Substitutions in a minibinder against 7,8-dihydroneopterin aldolase

The starting design was a 67-residue minibinder modelled against 7,8-dihydroneopterin aldolase, a folate biosynthesis enzyme, from Actinomycetota. All structures and binding effects here were computed, and would need confirming by experiment.

Target sequence: MQAMPDRVRLTGMRFSATHGVYDFERAQPQTFVVDVTCELLSRPDSDELATTLDYAELARVIAADVTGEPVNLIESLAERIARTCLRHPLVGAVEVTVHKPNAVMPVELTDITVTITRSRPA

Starting binder sequence: GRVPPYSAEFWRRLHARIRKYMKLFFEAGKLYPTAREVQEFLEEHQDLSEAEVLRRFDEALERRLAQ

The two are predicted to dock like this:
């Protein structure tokens, strides 16, 4: 019997950080938003927290990635977050979206996002 | 760094101007400068006082709005 992997999704996590190429971006915080979807390698075998992905701990490690050392590109931030999520032994694949909605742009827009998908090596 | 270590007050005032002019350019139907152009402006004026940089920033953007 084939089953689709279970997924844990944390959506709309908001952070204040200074990612960007330019000095003016590094000098003042702006909002970044993160969504992650983690595909689990196994299903919980009981109704106990120890048998599944701890959502609060996942959010904490993602927050540490976003509020840590600034990066130039939001693609690099997404990659950092993906690698962190994949360190968890239950996570087989992850989709990460990083939003930078307040970036300085020549046109008005609602949002800017980068989305990546990463999985464990075969 | 590529620009002087400006004060926290300077950065707050610069960012307030950026938000103000982005709205004004949008309302005028004009393209606001790119992030690179903002950085280049700072680099071109790095030998001036903080107050003079802000004044020149306003002047440059007001000229572009009037075009």
């Amino acid at each position: 019997m084939q089953a689709m992997p279970d997924r844990v999704r944390l959506t709309g996590m908001r952070f204040s950080a200074t990612h960007g190429v330019y000095d003016f971006e590094r000098a003042q915080p702006q909002t970044f938003v993160v969504d992650v979807t983690c595909e689990l390698l196994s299903r919980p075998d009981s109704d106990e927290l120890a048998t599944t992905l701890d959502y609060a701990e996942l959010a904490r490690v993602i927050a540490a990635d976003v509020t840590g050392e600034p990066v130039n590109l939001i693609e690099s931030l997404a990659e950092r977050i993906a690698r962190t999520c994949l360190r968890h032994p239950l996570v087989g694949a992850v989709e990460v979206t990083v939003h930078k909605p307040n970036a300085v742009m020549p046109v008005e827009l609602t949002d800017i996002t980068v989305t990546i998908t990463r999985s464990r090596p075969a | 760094g590529r620009v002087p270590p400006y004060s926290a007050e300077f950065w707050r005032r610069l960012h307030a101007r950026i938000r103000k002019y982005m709205k004004l350019f949008f309302e005028a139907g004009k393209l606001y400068p790119t992030a690179r152009e903002v950085q280049e402006f700072l680099e071109e004026h790095q030998d001036l006082s903080e107050a003079e940089v802000l004044r020149r920033f306003d002047e440059a953007l007001e000229r572009r709005l009037a075009q």

The binder lay across two stretches of the target. The first ran from Tyr22 to Gln28 and included a short helix bearing Phe24. That ring was surrounded by binder Trp11, His15 and Ile18 from helix 1 and Ala35 and Val38 from helix 2, while binder Arg36 met target Tyr22 and binder Gln39 hydrogen-bonded to target Asp23. The second stretch, a target loop carrying Val104, Pro106 and Glu108, was covered by binder Met22, Phe26, Leu31 and Tyr32. Each variant was made from, and compared with, the best design so far, called the incumbent.

1. Introduced into the starting design, K30L+A35L was a predicted setback for binding. Binder Lys30, in the loop between helices 1 and 2, had only grazed target Pro106, whereas Ala35 on helix 2 had rested against target Tyr22 and Phe24. The variant could not be placed reliably. Leucine may have crowded a space suited to a methyl group, though the two substitutions were not separated.

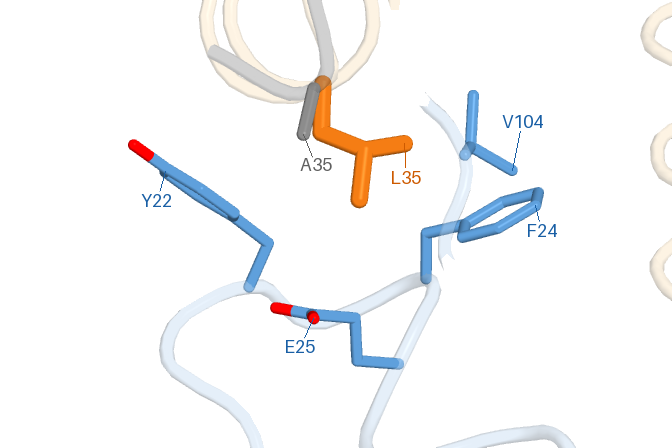
A35L beside target Tyr22, Phe24, Glu25 and Val104, with the old side chain gray, the new one orange and target residues blue. These views use one predicted model apiece and draw its polar contacts as dashes; the text follows the consensus of the predictions, so the two can differ.

2. M22K+A35V was annotated as strongly affinity-reducing in the prediction. Met22 on binder helix 1 had lain against target Val104, and binder Ala35 against the target's two aromatic rings. No dependable binding geometry emerged. A charge beside a hydrophobic loop residue, a branched side chain in a tight space, or both could have been responsible.

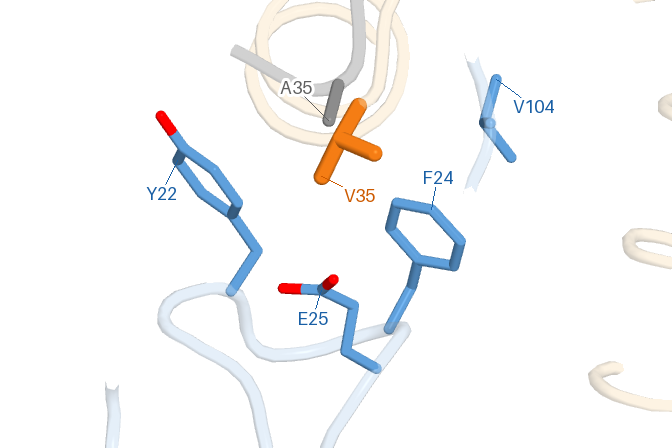
A35V with target Tyr22, Phe24, Glu25 and Val104.

3. Owing to H15F+A35I, the complex was expected to weaken greatly. Binder His15 had hydrogen-bonded to the backbone of target Phe24 and touched both Phe24 and Gln28. A phenylalanine side chain cannot make that bond, and isoleucine added bulk at binder position 35. With the variant's placement uncertain, either explanation remained plausible.

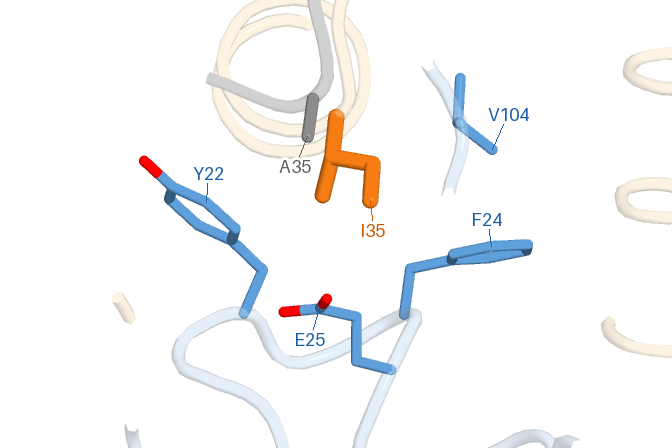
A35I near target Tyr22, Phe24, Glu25 and Val104.

4. Carrying W11L+H15R, the binder was predicted to bind the target far less readily. The broad indole of Trp11, on binder helix 1, had spanned target Asp23, Phe24, Ala27 and Gln28. Leucine offered less surface, and arginine was perhaps too long to reproduce the hydrogen bond of binder His15. The model gave no trustworthy arrangement in which to check either idea.

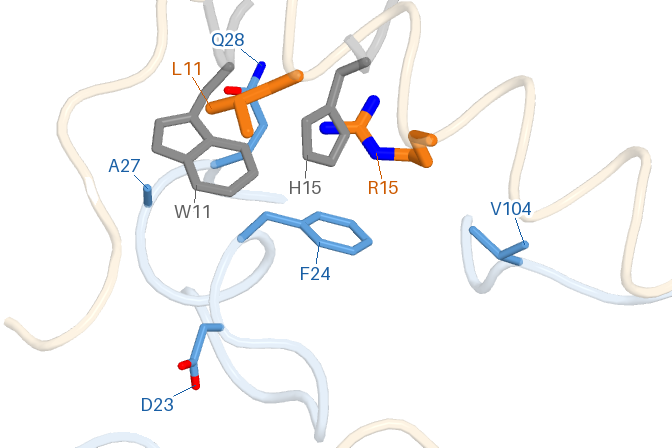
W11L+H15R with target Asp23, Phe24, Ala27, Gln28 and Val104.

5. Introduced alone, M22Q was a roughly neutral change for computed binding. Where binder Met22 had packed against target Val104, glutamine only brushed target Ala103, Val104 and Met105. The position apparently tolerated an uncharged polar side chain of similar length, despite the looser contact. The substitution was not carried forward.

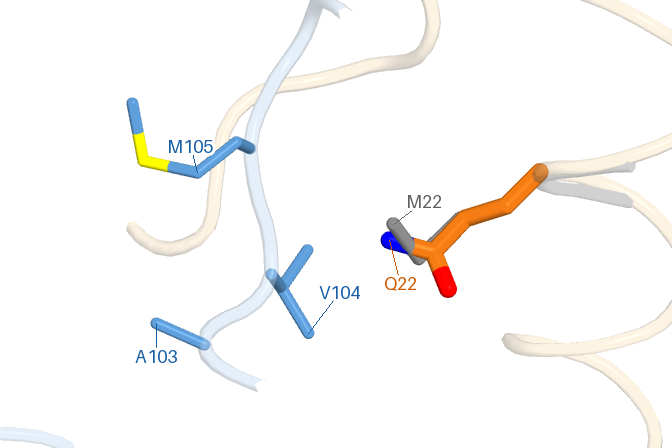
M22Q beside target Ala103, Val104 and Met105.

6. The computed annotation for R36D was affinity-reducing. Arg36, near the start of binder helix 2, had leaned on target Tyr22, and the aspartate variant had no well-defined position on the target. Arginine can lay its long chain and flat, positive tip along an aromatic ring, which a short carboxylate probably could not imitate.

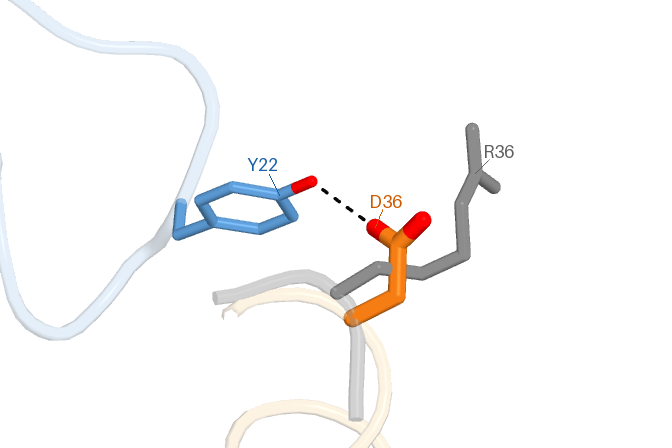
R36D next to target Tyr22.

7. Owing to R36V, the modelled complex weakened sharply. No reliable structure showed what replaced the contact with target Tyr22. Since an acidic and a hydrophobic replacement both fared poorly, loss of arginine's reach or charge seemed the shared cause. Valine's low preference for helices might have added to the cost.

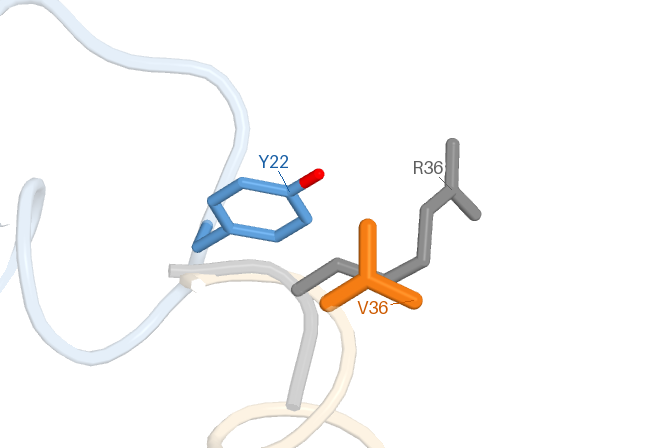
R36V by target Tyr22, with the variant superimposed on the earlier design's pose.

8. With K30R+Q39F, the binder was expected to engage the target much less readily. Gln39 on binder helix 2 had contacted target Tyr22 and hydrogen-bonded to both the backbone and side chain of target Asp23. The variant's binding mode was unresolved. Losing that amide seemed a likelier cause than the conservative change at binder Lys30, which had hardly reached target Pro106, but neither was tested alone.

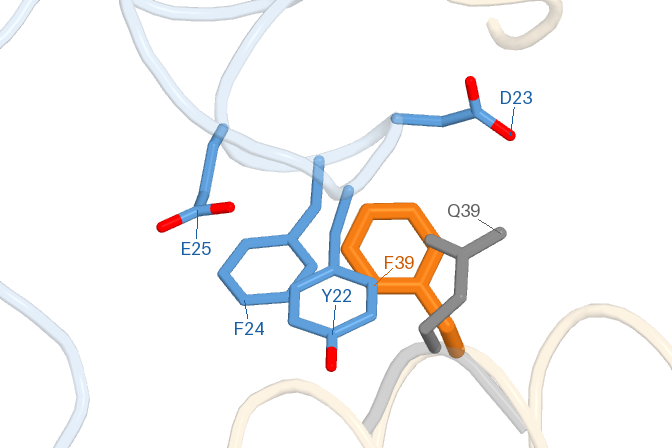
Q39F with target Tyr22, Asp23, Phe24 and Glu25, the variant overlaid on the earlier design's pose.

9. Introduced into binder helix 2, V38I was a predicted improvement for binding. Both valine and isoleucine sat against target Phe24, so the partner was unchanged. The extra carbon presumably filled the space beside the ring more completely while preserving a branched, hydrophobic shape. This variant became the incumbent, and Ile38 was carried forward.

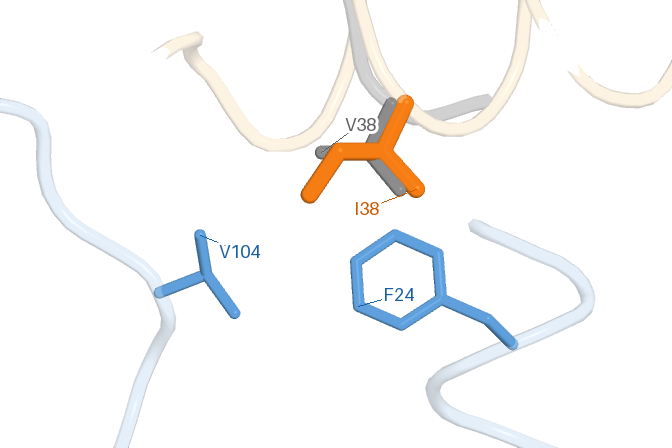
V38I beside target Phe24 and Val104.

10. K30E+Q39P registered as strongly affinity-reducing in the calculation, and no credible complex emerged. Proline removed the binder amide that had bonded to target Asp23 and, lacking a backbone NH, may also have distorted helix 2. Any effect of reversing the charge at binder position 30, near target Pro106, could not be distinguished.

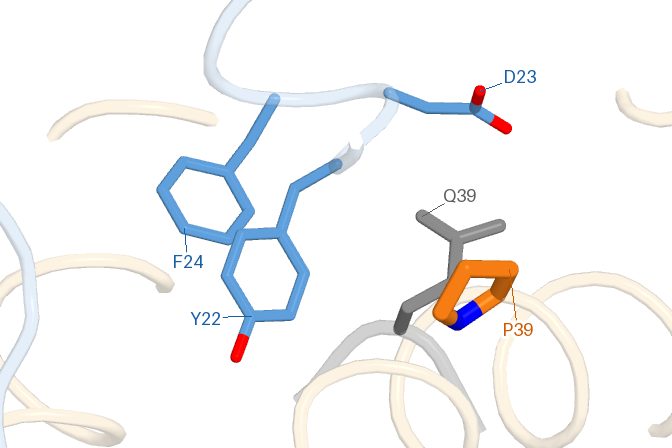
Q39P with target Tyr22, Asp23 and Phe24.

11. As a result of V3L+H15Y, the complex was predicted to become much weaker. In the incumbent, Val3 in the binder's N-terminal loop touched target Asp23 and hydrogen-bonded to it through its own backbone, while binder His15 bonded to the target Phe24 backbone. The new contacts could not be established. Tyrosine, like phenylalanine earlier, may have been too large for position 15, although each came with another substitution.

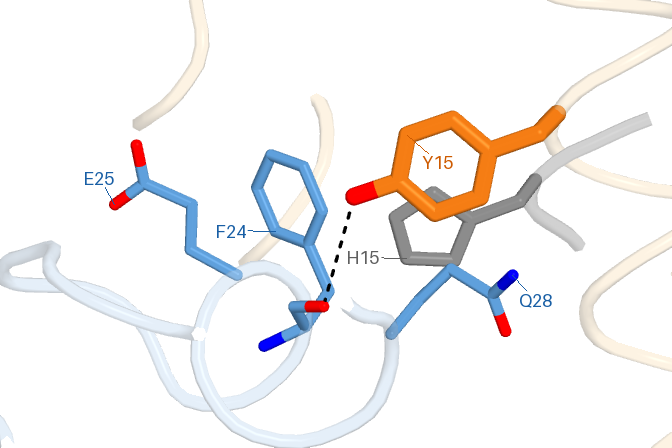
H15Y near target Phe24, Glu25 and Gln28.

12. Bearing R2Y+R12L, the binder was computed to bind less readily. Binder Arg2, in the N-terminal loop, had formed a salt bridge with target Asp23; tyrosine instead lay against target Asp23, Arg26 and Ala27. On binder helix 1, Leu12 made fuller contact with target Gln28 than arginine had. However, the backbone hydrogen bond from binder Val3 to target Asp23 also disappeared, suggesting that the added packing did not repay the lost polar interactions.

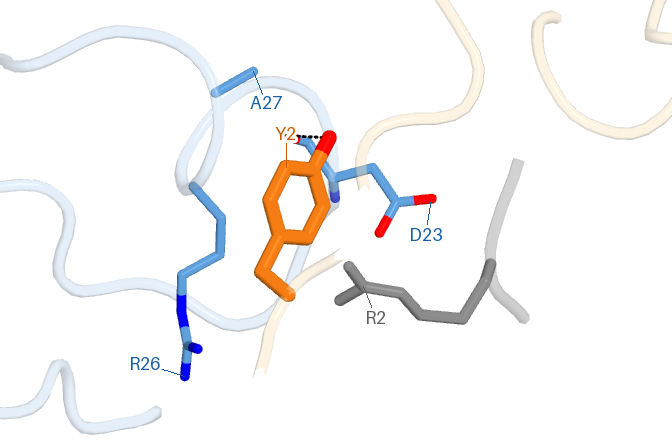
R2Y with target Asp23, Arg26 and Ala27, the old binder superimposed on the new pose.

13. Introduced into the incumbent, I18F+A35V was a large setback for predicted binding. Binder Ile18 and Ala35 had approached target Phe24 from helices 1 and 2, respectively. Enlarging both may have left too little room for its ring, although the variant's placement was too uncertain to show this or to apportion the effect.

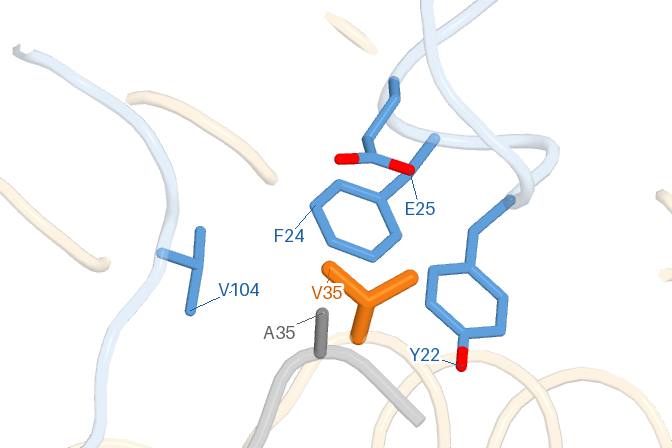
A35V among target Tyr22, Phe24, Glu25 and Val104, with the variant overlaid on the earlier design's pose.

14. For A35S, the predicted annotation was affinity-reducing. Serine kept the contacts with target Tyr22 and Phe24 and added a hydrogen bond to the backbone of target Val104, while binder Leu31 regained contact with target Pro106. These contacts did not explain the decline. One possibility was that burying a hydroxyl beside the aromatic rings cost more than the new bond returned.

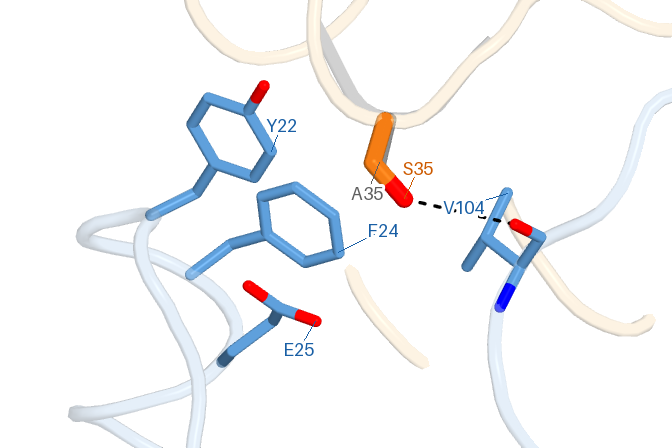
A35S beside target Tyr22, Phe24, Glu25 and Val104.

15. Owing to H15N+Y32F, the modelled complex strengthened. Asn15 on binder helix 1 retained the hydrogen bond to the target Phe24 backbone and the contact with Gln28, but no longer packed against Phe24. Phe32 in the binder loop preserved tyrosine's contacts with target Val104 and Pro106, including the backbone-to-backbone hydrogen bond with Pro106. Binder Val3 lost its hydrogen bond to target Asp23, so the contacts offered no clear reason for the gain. A compact amide or a less polar ring might have fitted better. Both substitutions joined Ile38 in the new incumbent.

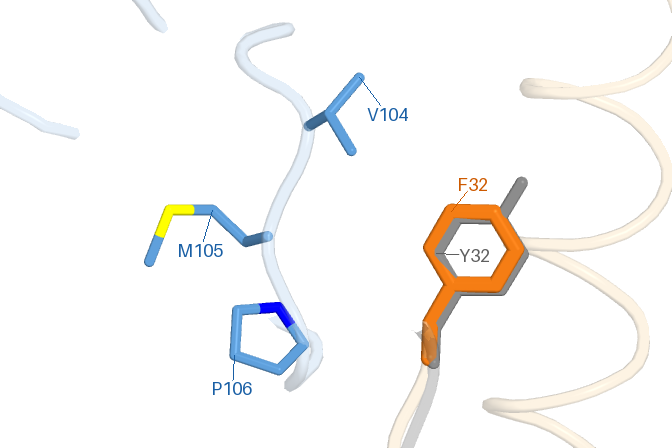
Y32F with target Val104, Met105 and Pro106.

16. Given F26D, the binder was predicted to bind far less readily. Phe26 on binder helix 1 had covered target Pro106, Val107 and Glu108. Aspartate reached only Glu108, bringing two negative charges close together. Lost hydrophobic cover and electrostatic repulsion probably both contributed.

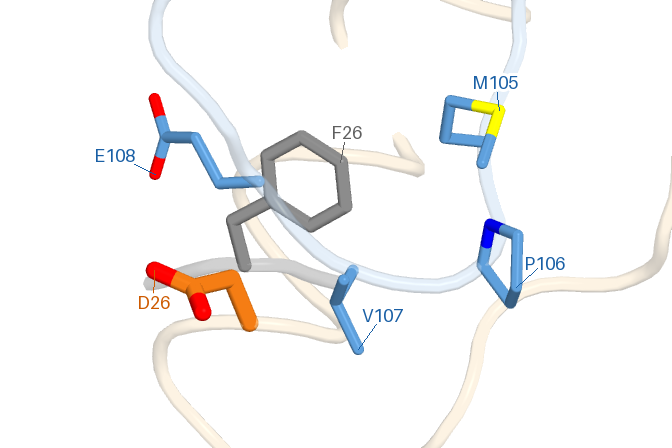
F26D near target Met105, Pro106, Val107 and Glu108.

17. Introduced into binder helix 1, R19I was a major setback for computed binding. Arg19 had rested against target Asn102 and hydrogen-bonded to its backbone, and the variant found no convincing position on the target. Isoleucine is shorter and has no side-chain donor, so it plausibly removed a tether to the target loop.

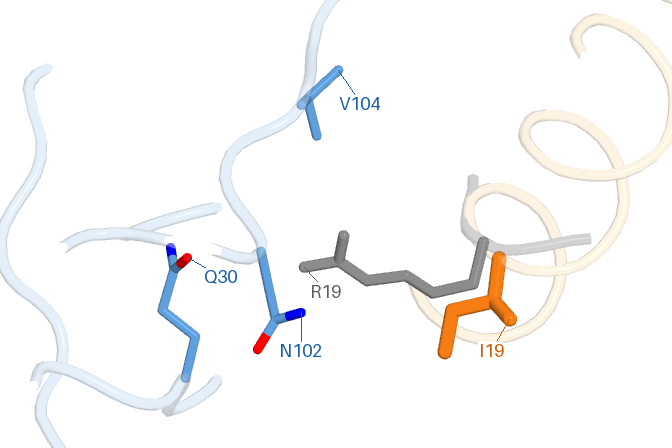
R19I with target Gln30, Asn102 and Val104, the variant superimposed on the earlier design's pose.

18. L14F+P33K was annotated as affinity-enhancing in the prediction. Leu14 on binder helix 1 had only skimmed target Phe24, whereas phenylalanine packed against it. In the binder loop, Pro33 had brushed target Val104; Lys33 stayed in light contact with target Val104, Met105 and Pro106, and neighbouring binder Thr34 settled onto Pro106. Fuller enclosure of the target ring, a loop freed from proline's constraint, or both could have helped. The pair was carried forward.

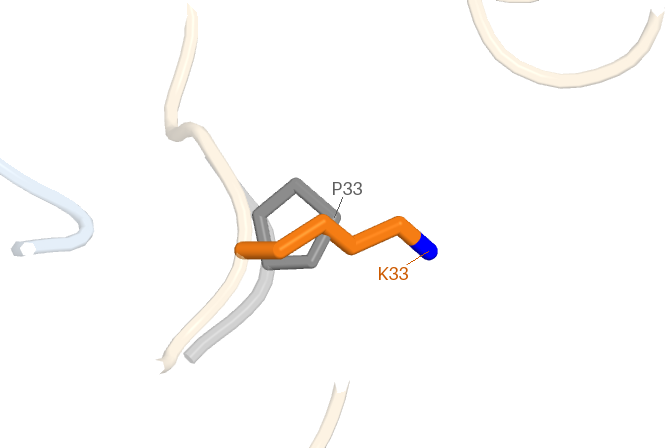
Close-up of P33K, with no target residue near enough to be drawn.

The best design overall was variant 18, which carried L14F+H15N+Y32F+P33K+V38I. It was predicted to bind far better than the starting design, and its interface was modelled with confidence.

Final binder sequence: GRVPPYSAEFWRRFNARIRKYMKLFFEAGKLFKTAREIQEFLEEHQDLSEAEVLRRFDEALERRLAQ

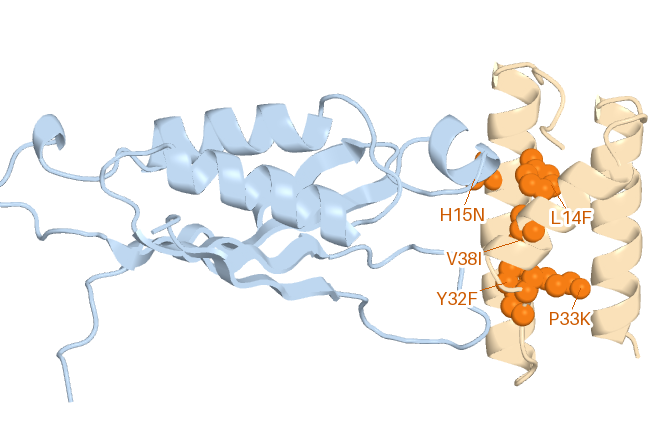
The whole final complex, with the target pale blue, the binder pale orange and side chains that differ from the start as orange spheres.

The predictions favored a close-fitting hydrophobic pocket around target Phe24, formed by binder Trp11, Phe14, Ile18, Ala35 and Ile38. Modest growth helped at position 38, the only gain traced to a single substitution, and an aromatic ring at 14 belonged to a favorable pair. Position 35 did best as alanine: serine fared worse, as did every pair that put a larger hydrophobic residue there.

Around that pocket, they favored polar side chains of suitable reach: a compact hydrogen-bond donor at binder position 15 for the target Phe24 backbone, glutamine at 39 for target Asp23, arginine at 36 for target Tyr22 and arginine at 19 for the target Asn102 backbone. Along the target loop from Val104 to Glu108, they favored aromatic cover from binder Phe26 and Phe32, with the backbone bond to target Pro106 retained, while binder position 22 accepted methionine or glutamine.

The predictions argued against an acidic residue facing target Glu108 and against short replacements for binder Arg19 or Arg36. Less certainly, because the substitutions came in pairs, they also disfavored shrinking binder Trp11, enlarging positions 15 or 18, replacing Gln39, and trading polar interactions with target Asp23 for packing alone.